# A minibinder against GTP-binding protein 8

A loop tyrosine, following directly after a proline and a histidine, was the landmark of this site on GTP-binding protein 8 from Agaricomycetes. The surface around it mixed aliphatic side chains with acidic and basic ones.

Target sequence: MMSFSATTRHVSPAGLRHLARRHASSSSATSKVFADPKSAEFLAAAATASSIPRLHGLPEVIVTGRANVGKSTLLNAVLGRRNLLNTSKKPGRTQTLNFYRVGSPPGHLVLVDAPGYGSRGRPEWGELFDYYVQNRAELRRVYILFHAKHGLNEVDRMMLSSLDEQCQASAGLKFTVQGIITKVDTLRDSELSKAIKSIQKDIFDAAPTCLPPIITSALEQPHYGVDQVRQSILEACGLGKAETKVYRPP

Starting binder, a 64-residue helical design: MTAEDKIIVQEIRVNRMIRKLKDLEGKDAEEAENYFEQLDDAIENGDEEAFEKIYSEMKERFEK

Folding the sequences together gives this model.
């Protein structure tokens, strides 16, 4: 549990020690791979299948979800960055897959940011996403994000079902799928358990092979679940050793 | 897993209380810290009844 020990007993803090403790714990990475935020770097954008970059064979994870689900906020928190994932707003342009190296060159893994999809489905980039998932040998996991307050819509369920079919066809050997529930801080205390259970059930109904969703809050400090996302990415990429012997909460 | 989900919800609720009480100082902050330690202990022990009792008392003391 503890990320800090008390080191200055003669300096009385003015406020809550739990705030400082939780803030430090929630914002720090336990893995060396994510420990240096400055080592993460944008590599490339791909608008077409032919523009998907050849990289150095690093394992990859891809992240998608509905527009406004809080994807950029979460991923910046995962990387320890404020604005690294900052999608350019260019009117009339096709959305792209954006590739980010994690770690100083040559890097440890690639995080792929997919455009958010709308309530009416995926526009032309949906074919690019499907091509990447079906053909990218480096892909290890697809993360799909769900807003805690809104739950799943029909497009979310169709995405999950399609990904689940592909995952089953390879018995998970090609890639796995995992949900992330975002923005749990937008729910009242009385709504938390019901919303989480409802989303978990909807995910399971659409995609039985989907890994249990990670529950996150990344807008305000202290964050929740951000290091769990880091650990999930490391595991998917074959970089996750045993968890630290003293850090994992029960 | 239902048990793990309950712990997650408890941890989120503790974070919310920390945010609400972030500006406390002095004796009020020390009193809140004692409650937070008891909440942490209840979570570690898997004692949901203790958690709810402590949380309810804390809300009554610090939230009007």
């Amino acid at each position: 549990m503890m990320s800090f020990s008390a080191t200055t007993r003669h300096v009385s803090p003015a406020g809550l020690r739990h705030l400082a403790r939780r803030h430090a714990s929630s914002s720090s990475a336990t893995s060396k791979v994510f420990a240096d935020p400055k080592s993460a770097e944008f590599l490339a954008a791909a608008a077409t299948a032919s523009s998907i970059p050849r990289l150095h064979g690093l394992p990859e994870v891809i992240v998608t979800g509905r527009a406004n689900v809080g994807k950029s906020t979460l991923l910046n928190a995962v990387l320890g960055r404020r604005n690294l994932l900052n999608t350019s707003k260019k009117p009339g342009r096709t959305q792209t897959l954006n590739f980010y190296r994690v770690g100083s060159p040559p890097g440890h893994l690639v995080l792929v940011d997919a455009p958010g999809y709308g309530s009416r489905g995926r526009p032309e980039w949906g074919e690019l996403f499907d091509y990447y998932v079906q053909n990218r040998a480096e892909l290890r996991r697809v993360y799909i994000l769900f807003h805690a307050k809104h739950g799943l819509n029909e497009v979310d369920r169709m995405m999950l079902s399609s990904l689940d079919e592909q995952c089953q066809a390879s018995a998970g050997l090609k890639f796995t799928v995992q949900g992330i529930i975002t923005k749990v801080d937008t729910l009242r205390d009385s709504e938390l358990s019901k919303a989480i259970k409802s989303i978990q059930k909807d995910i399971f109904d659409a995609a039985p092979t989907c890994l249990p969703p990670i529950i996150t809050s990344a807008l305000e400090q202290p964050h929740y679940g951000v290091d769990q996302v880091r650990q999930s990415i490391l595991e998917a990429c074959g970089l996750g050793k045993a968890e630290t012997k003293v850090y994992r909460p029960p | 897993m239902t048990a793990e989900d309950k712990i997650i919800v408890q941890e989120i609720r503790v974070n919310r209380m920390i945010r609400k009480l972030k500006d406390l100082e002095g004796k009020d902050a020390e009193e809140a810290e004692n409650y937070f330690e008891q909440l942490d202990d209840a979570i570690e022990n898997g004692d949901e009844e203790a958690f709810e009792k402590i949380y309810s008392e804390m809300k009554e003391r610090f939230e009007k």

Nothing here was measured, since the structures were computed and every binding outcome was inferred from them. Each mutant was compared with its parent, the best design at that point, and all mutations were in the binder.

## The binder's loop and helix 1 polar residues

E25R reversed the charge of a loop glutamate that only brushed target Ala14. Predicted binding held steady versus the parent. The arginine made similarly faint contact with target Ser12, suggesting a position too peripheral for charge to matter. The mutation was not kept.

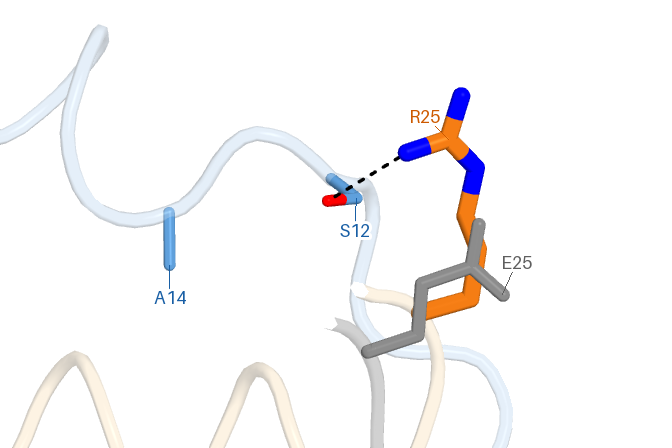
E25R near target Ser12 and Ala14, with the old side chain gray, the new one orange and target residues blue. These views use one predicted model apiece and draw its polar contacts as dashes; some don't hold up in repeat predictions, and the text doesn't count them.

R19P removed an arginine that hydrogen-bonded to target Ser217 and the Pro222 backbone while resting against that proline. What it produced was weaker predicted binding, and the parent stayed. The mutant could not be placed reliably. Proline lacks arginine's hydrogen-bond donors and can distort a helix, and either could have been responsible.

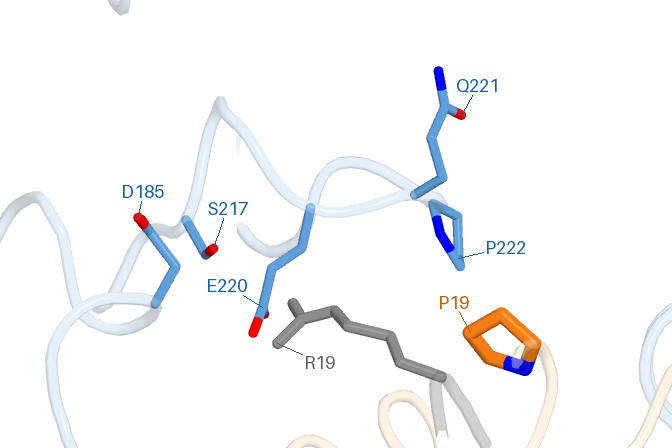
R19P beside target Ser217, Glu220 and Pro222.

N15Q lengthened an asparagine that grazed target Arg22, Pro222, His223 and Tyr224. This sharply weakened modelled affinity, and the mutant was dropped. No trustworthy pose emerged, and the faint original contacts did not explain so large a loss.

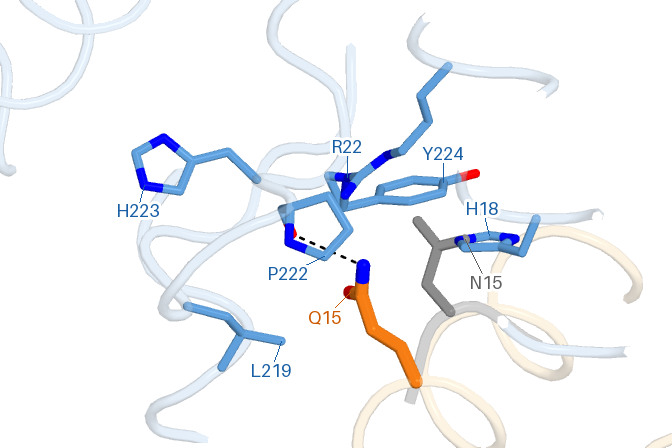
N15Q among target Arg22, Pro222, His223 and Tyr224.

R16F replaced an arginine that formed a salt bridge with target Asp189, lay against Leu192 and hydrogen-bonded to the backbone of Val184, Leu187 and Arg188. Predicted binding deteriorated greatly versus the parent, which was retained. The complex was left uncertain. Phenylalanine offers neither charge nor hydrogen-bond donors, so this oxygen-rich patch probably lost its partner.

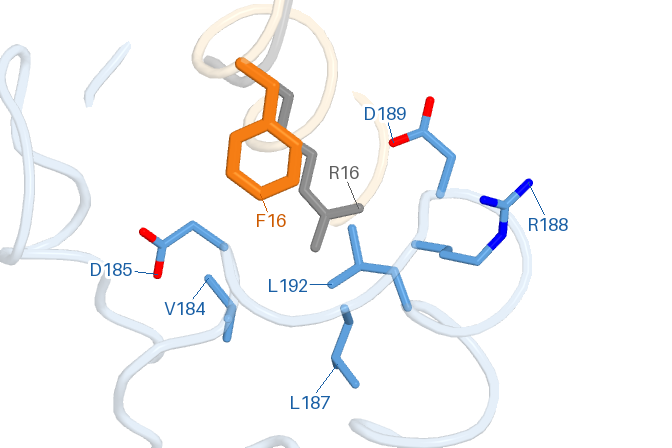
R16F with target Val184, Leu187, Arg188 and Asp189.

## Along the face of helix 1

I8W put a large indole in place of an isoleucine nestled against target Ile215 and Tyr224. The result was far weaker computed binding, and the parent stood. The mutant had no dependable pose, plausibly because tryptophan was too bulky for the space.

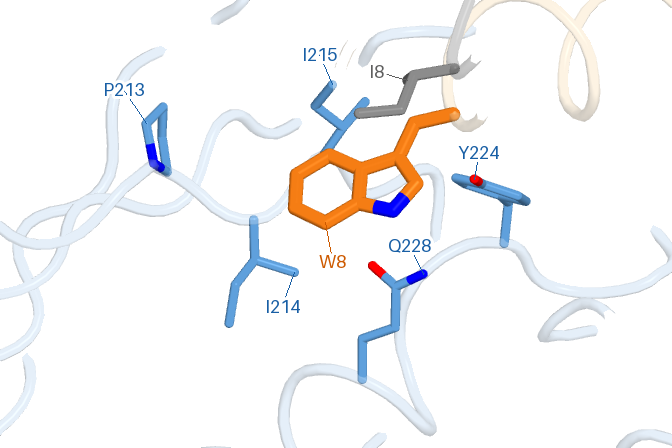
I8W near target Ile215, Tyr224 and Gln228.

I12P and V14I came together. Binder Ile12 sat against target Val184, Leu192 and Tyr224, whereas binder Val14 scarcely reached target Arg22. The pair greatly lowered predicted affinity and was discarded, with no reliable placement to inspect. A mid-helix proline at a hydrophobic contact was the likelier cause, although neither mutation was tested alone.

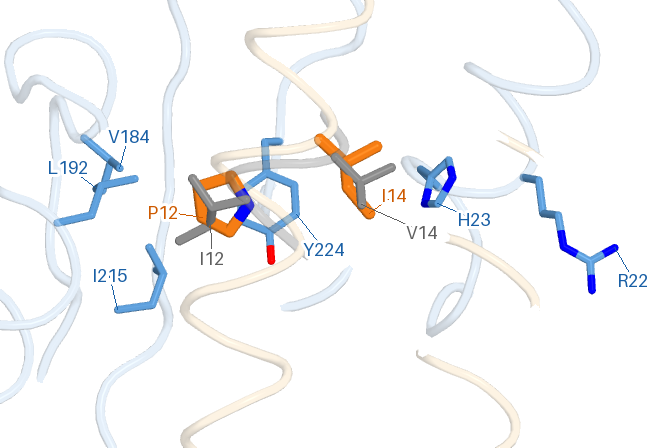
I12P and V14I with target Arg22, Val184, Leu192 and Tyr224.

V14Q changed only the valine that skimmed target Arg22. Modelled binding stayed level with the parent. The glutamine hydrogen-bonded to target His18 and Arg22, and binder Glu33 gained a salt bridge with target Arg17. Such polar contacts may only have repaid the cost of displacing water. The mutation was not carried forward.

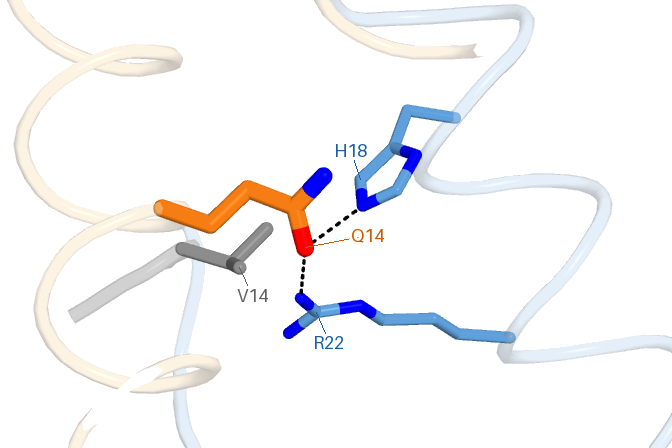
V14Q beside target His18 and Arg22.

V9L and A32V enlarged a valine lying against target Leu192 and a helix 2 alanine in slight contact with target Leu16. What they produced was essentially unaltered predicted binding, and neither was kept. Binder Leu9 reached target Leu192, Ile196 and Ile215, while binder Val32 had no lasting contact. The pose shifted, adding contacts near the binder's N-terminus but separating binder Ile8 and Glu11 from their packing with target Tyr224, and binder Ile12 from target Leu192. Gains and losses may have cancelled.

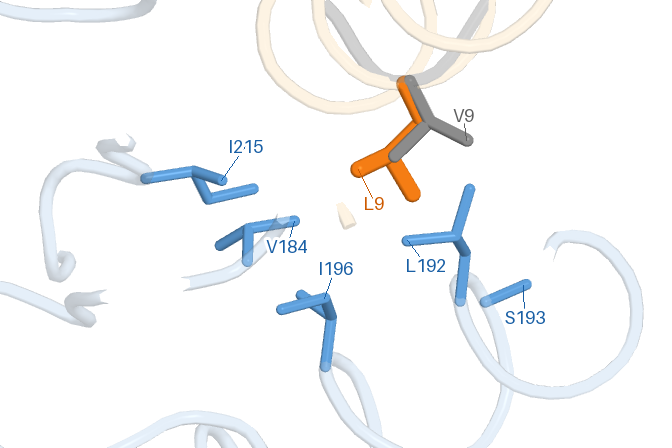
V9L near target Leu192, Ile196 and Ile215, with the old binder laid onto the new pose.

R16L put an aliphatic side chain where arginine had engaged target Asp189, Leu192 and the nearby backbone. Expected affinity fell steeply, and the parent remained. No credible pose was obtained. As with phenylalanine, hydrophobic surface apparently could not replace charge and hydrogen bonds.

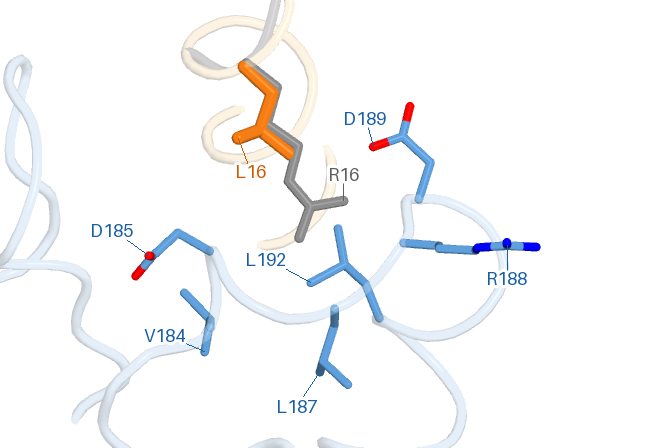
R16L near target Leu187, Asp189 and Leu192, with the mutant laid onto the parent's pose.

V14T and N15Y altered two lightly engaged neighbours, the valine near target Arg22 and the asparagine near Arg22 and the target's Pro222–Tyr224 loop. Predicted binding improved, and this double mutant became the parent. Binder Thr14 had no steady partner, but binder Tyr15 settled against target Leu19, Pro222, His223 and Tyr224.

In the shifted pose, binder Glu11 gained a hydrogen bond to target His23, and binder Arg19 to the target's Ser217 backbone. Binder Ile8 and Ile18 lost their packing with target Tyr224 and Leu19, respectively. Added nonpolar contact at position 15 was a plausible source of the gain, but the two mutations were not separated.

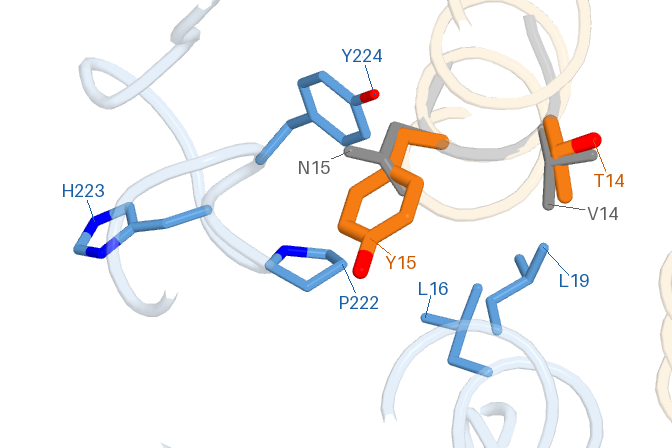
N15Y and V14T near target Leu19, Pro222, His223 and Tyr224, with the old binder laid onto the new pose.

R16W was paired with E25D. In this parent, the arginine engaged target Asp189, Leu192 and the backbone of Val184 and Leu187, while the glutamate lightly met target Thr8 and Arg9. The pair gave far weaker modelled binding and was set aside. Its placement was unreliable. Losing the cation at position 16 fitted the earlier results, though a contribution from E25D could not be excluded.

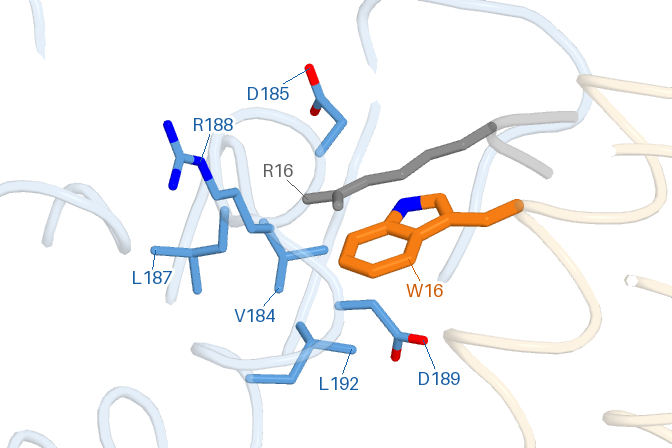
R16W with target Val184, Leu187, Asp189 and Leu192.

## The target's N-terminal segment

K22N and F36Y changed a loop lysine that made backbone hydrogen bonds with target His10 and Val11, and a helix 2 phenylalanine resting on that same valine. Together they weakened predicted affinity and were not kept. Binder Asn22 hydrogen-bonded to the backbone of target His10 and Ser12 and touched Val11, while binder Tyr36 lay against target Ala14 and Gly15. These contacts did not explain the loss or assign it to either mutation.

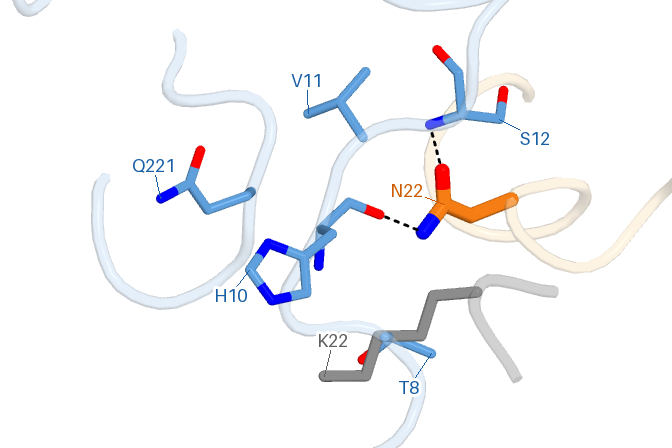
K22N beside target His10, Val11 and Ser12.

L21I and K22H replaced that lysine along with a leucine at the fringe of target Val11. Computed binding deteriorated versus the parent, which stayed. Binder Ile21 grazed target Ser12, and binder His22 hydrogen-bonded to it backbone to backbone. As the pose moved, helix 2 gained contacts with target Ala14 and Arg17, but binder Glu11 lost its bond to target His23 and binder Phe36 left target Val11. The rearrangement may have cost more than it returned.

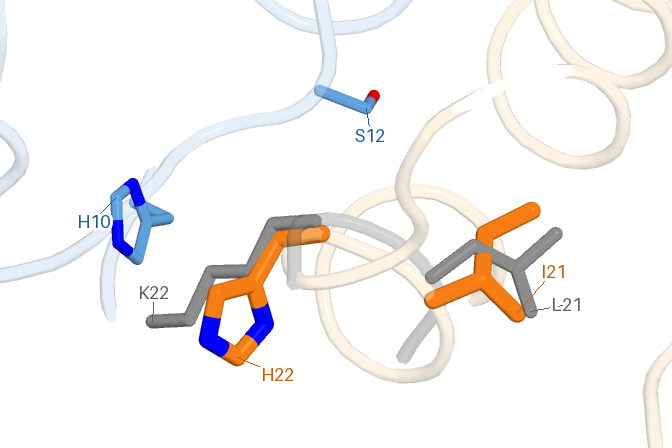
K22H and L21I near target His10 and Ser12, with the old binder laid onto the new pose.

## The N-terminal turns of helix 1

I8V trimmed an isoleucine that, in this parent, leaned on target Ile215. What it produced was much the same predicted binding, so isoleucine stayed. Valine contacted both Ile215 and Tyr224 of the target. Taken with I8W, this suggested room for a modest aliphatic side chain but not a bulky ring system.

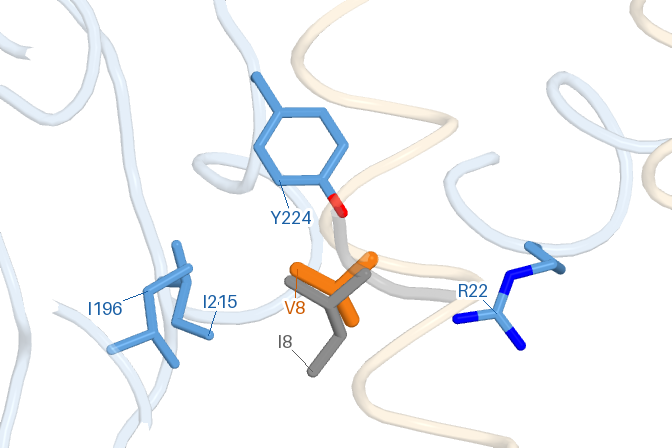
I8V with target Ile196, Ile215 and Tyr224.

E4F replaced a glutamate with no persistent target contact. It lowered modelled affinity and was dropped. Phenylalanine found no steady partner either, and a shift in pose broke the contacts of binder Glu11 with target His23 and binder Phe36 with target Val11. The cost seemed indirect, and the shift itself was unexplained.

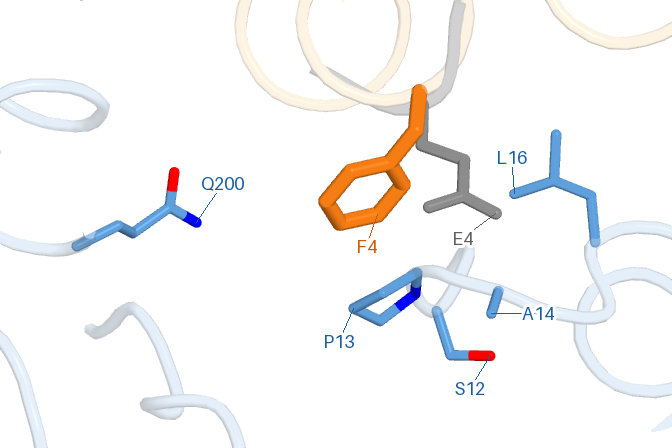
E4F with target Ser12, Pro13, Ala14, Leu16 and Gln200, the old binder laid onto the new pose.

## The middle of helix 1

R16K exchanged one cation for another where arginine met target Asp189, Leu192 and the backbone of Val184 and Leu187. Predicted binding improved over the parent, and the mutation was carried forward. Lysine kept the salt bridge with target Asp189 and the bond to the Leu187 backbone, and it lay against Asp185. Binder Arg19 also gained packing with target Glu220 and a hydrogen bond to its backbone. Positive charge appeared to be the requirement here, with the slimmer lysine perhaps allowing a better fit nearby.

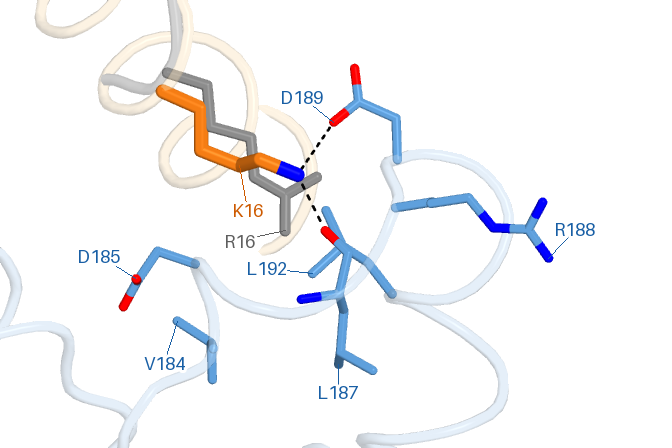
R16K beside target Asp185, Leu187 and Asp189.

Y15M replaced the ring that spanned target Leu19, Pro222, His223 and Tyr224. The result was tighter predicted binding, and this mutant became the parent. Methionine retained only the packing with target Tyr224. Binder Arg19 gained a salt bridge with target Asp185, while binder Glu11 lost its bond to target His23. A flexible nonpolar chain may have let the helix seat better. Glutamine, similar in length but polar, had fared badly in an earlier parent, suggesting that hydrophobicity mattered more than reach.

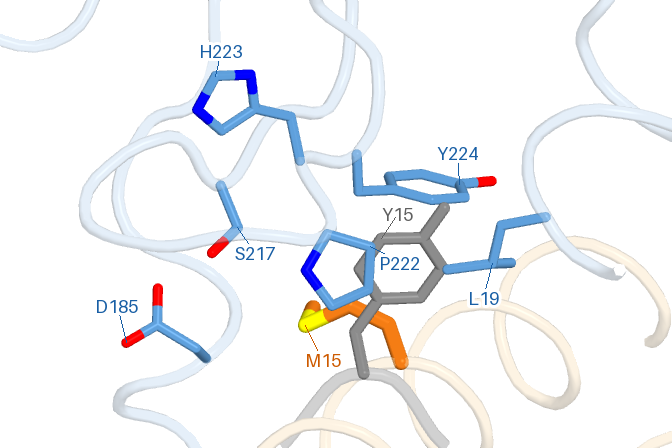
Y15M among target Leu19, Pro222, His223 and Tyr224.

I12Y introduced a phenol where isoleucine fitted against target Val184, Leu192 and Tyr224. It severely weakened expected affinity and was not kept. No reliable complex emerged. The ring probably overfilled this hydrophobic patch, and the earlier proline double mutant was also consistent with a need for a compact, helix-compatible residue.

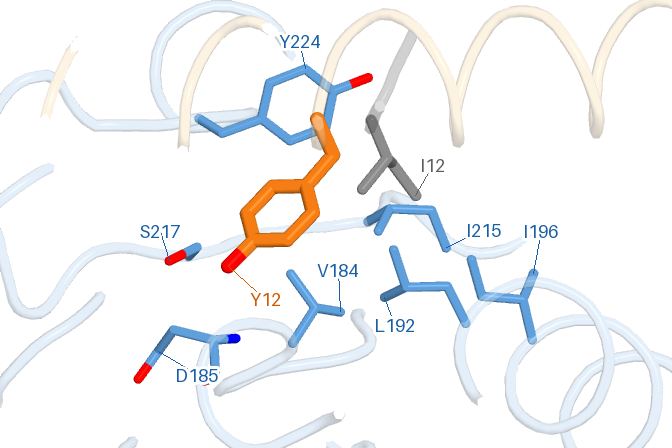
I12Y with target Val184, Leu192, Ile215 and Tyr224.

## The whole interface

The best design carried V14T, N15M and R16K relative to the start. Its predicted binding was far better than the starting design's, and its interface was modelled with confidence.

Final sequence: MTAEDKIIVQEIRTMKMIRKLKDLEGKDAEEAENYFEQLDDAIENGDEEAFEKIYSEMKERFEK

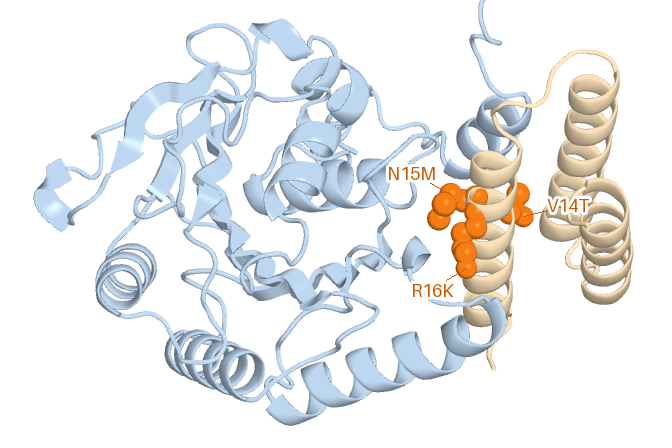
The final complex, with the target pale blue, the binder pale orange and side chains differing from the start as orange spheres.

The predictions favored a binder whose first helix presented a hydrophobic strip beside a group of cations. In the strip, isoleucine or valine at position 8 met target Ile215, valine at 9 met target Leu192, and isoleucine at 12 met target Val184, Leu192 and Tyr224. Methionine was the best residue tried at 15, also against target Tyr224.

Position 16 called for a positive charge facing target Asp189 and the adjoining backbone, with lysine preferred to arginine. Arginine at 19 linked target Asp185 to the Ser217–Pro222 loop. Binder Glu11 and Arg13 formed salt bridges with target Arg22 and Asp189, respectively, but were never varied.

The predictions disfavored large aromatics at 8 and 12, hydrophobic residues at 16, glutamine at 15, phenylalanine at 4, the mutants with proline in helix 1, and both double mutants that replaced binder Lys22. Positions 14 and 25 each tolerated a single substitution. Extra contacts alone did not ensure better predicted binding, which seemed to depend more on matching size and charge along the middle of helix 1.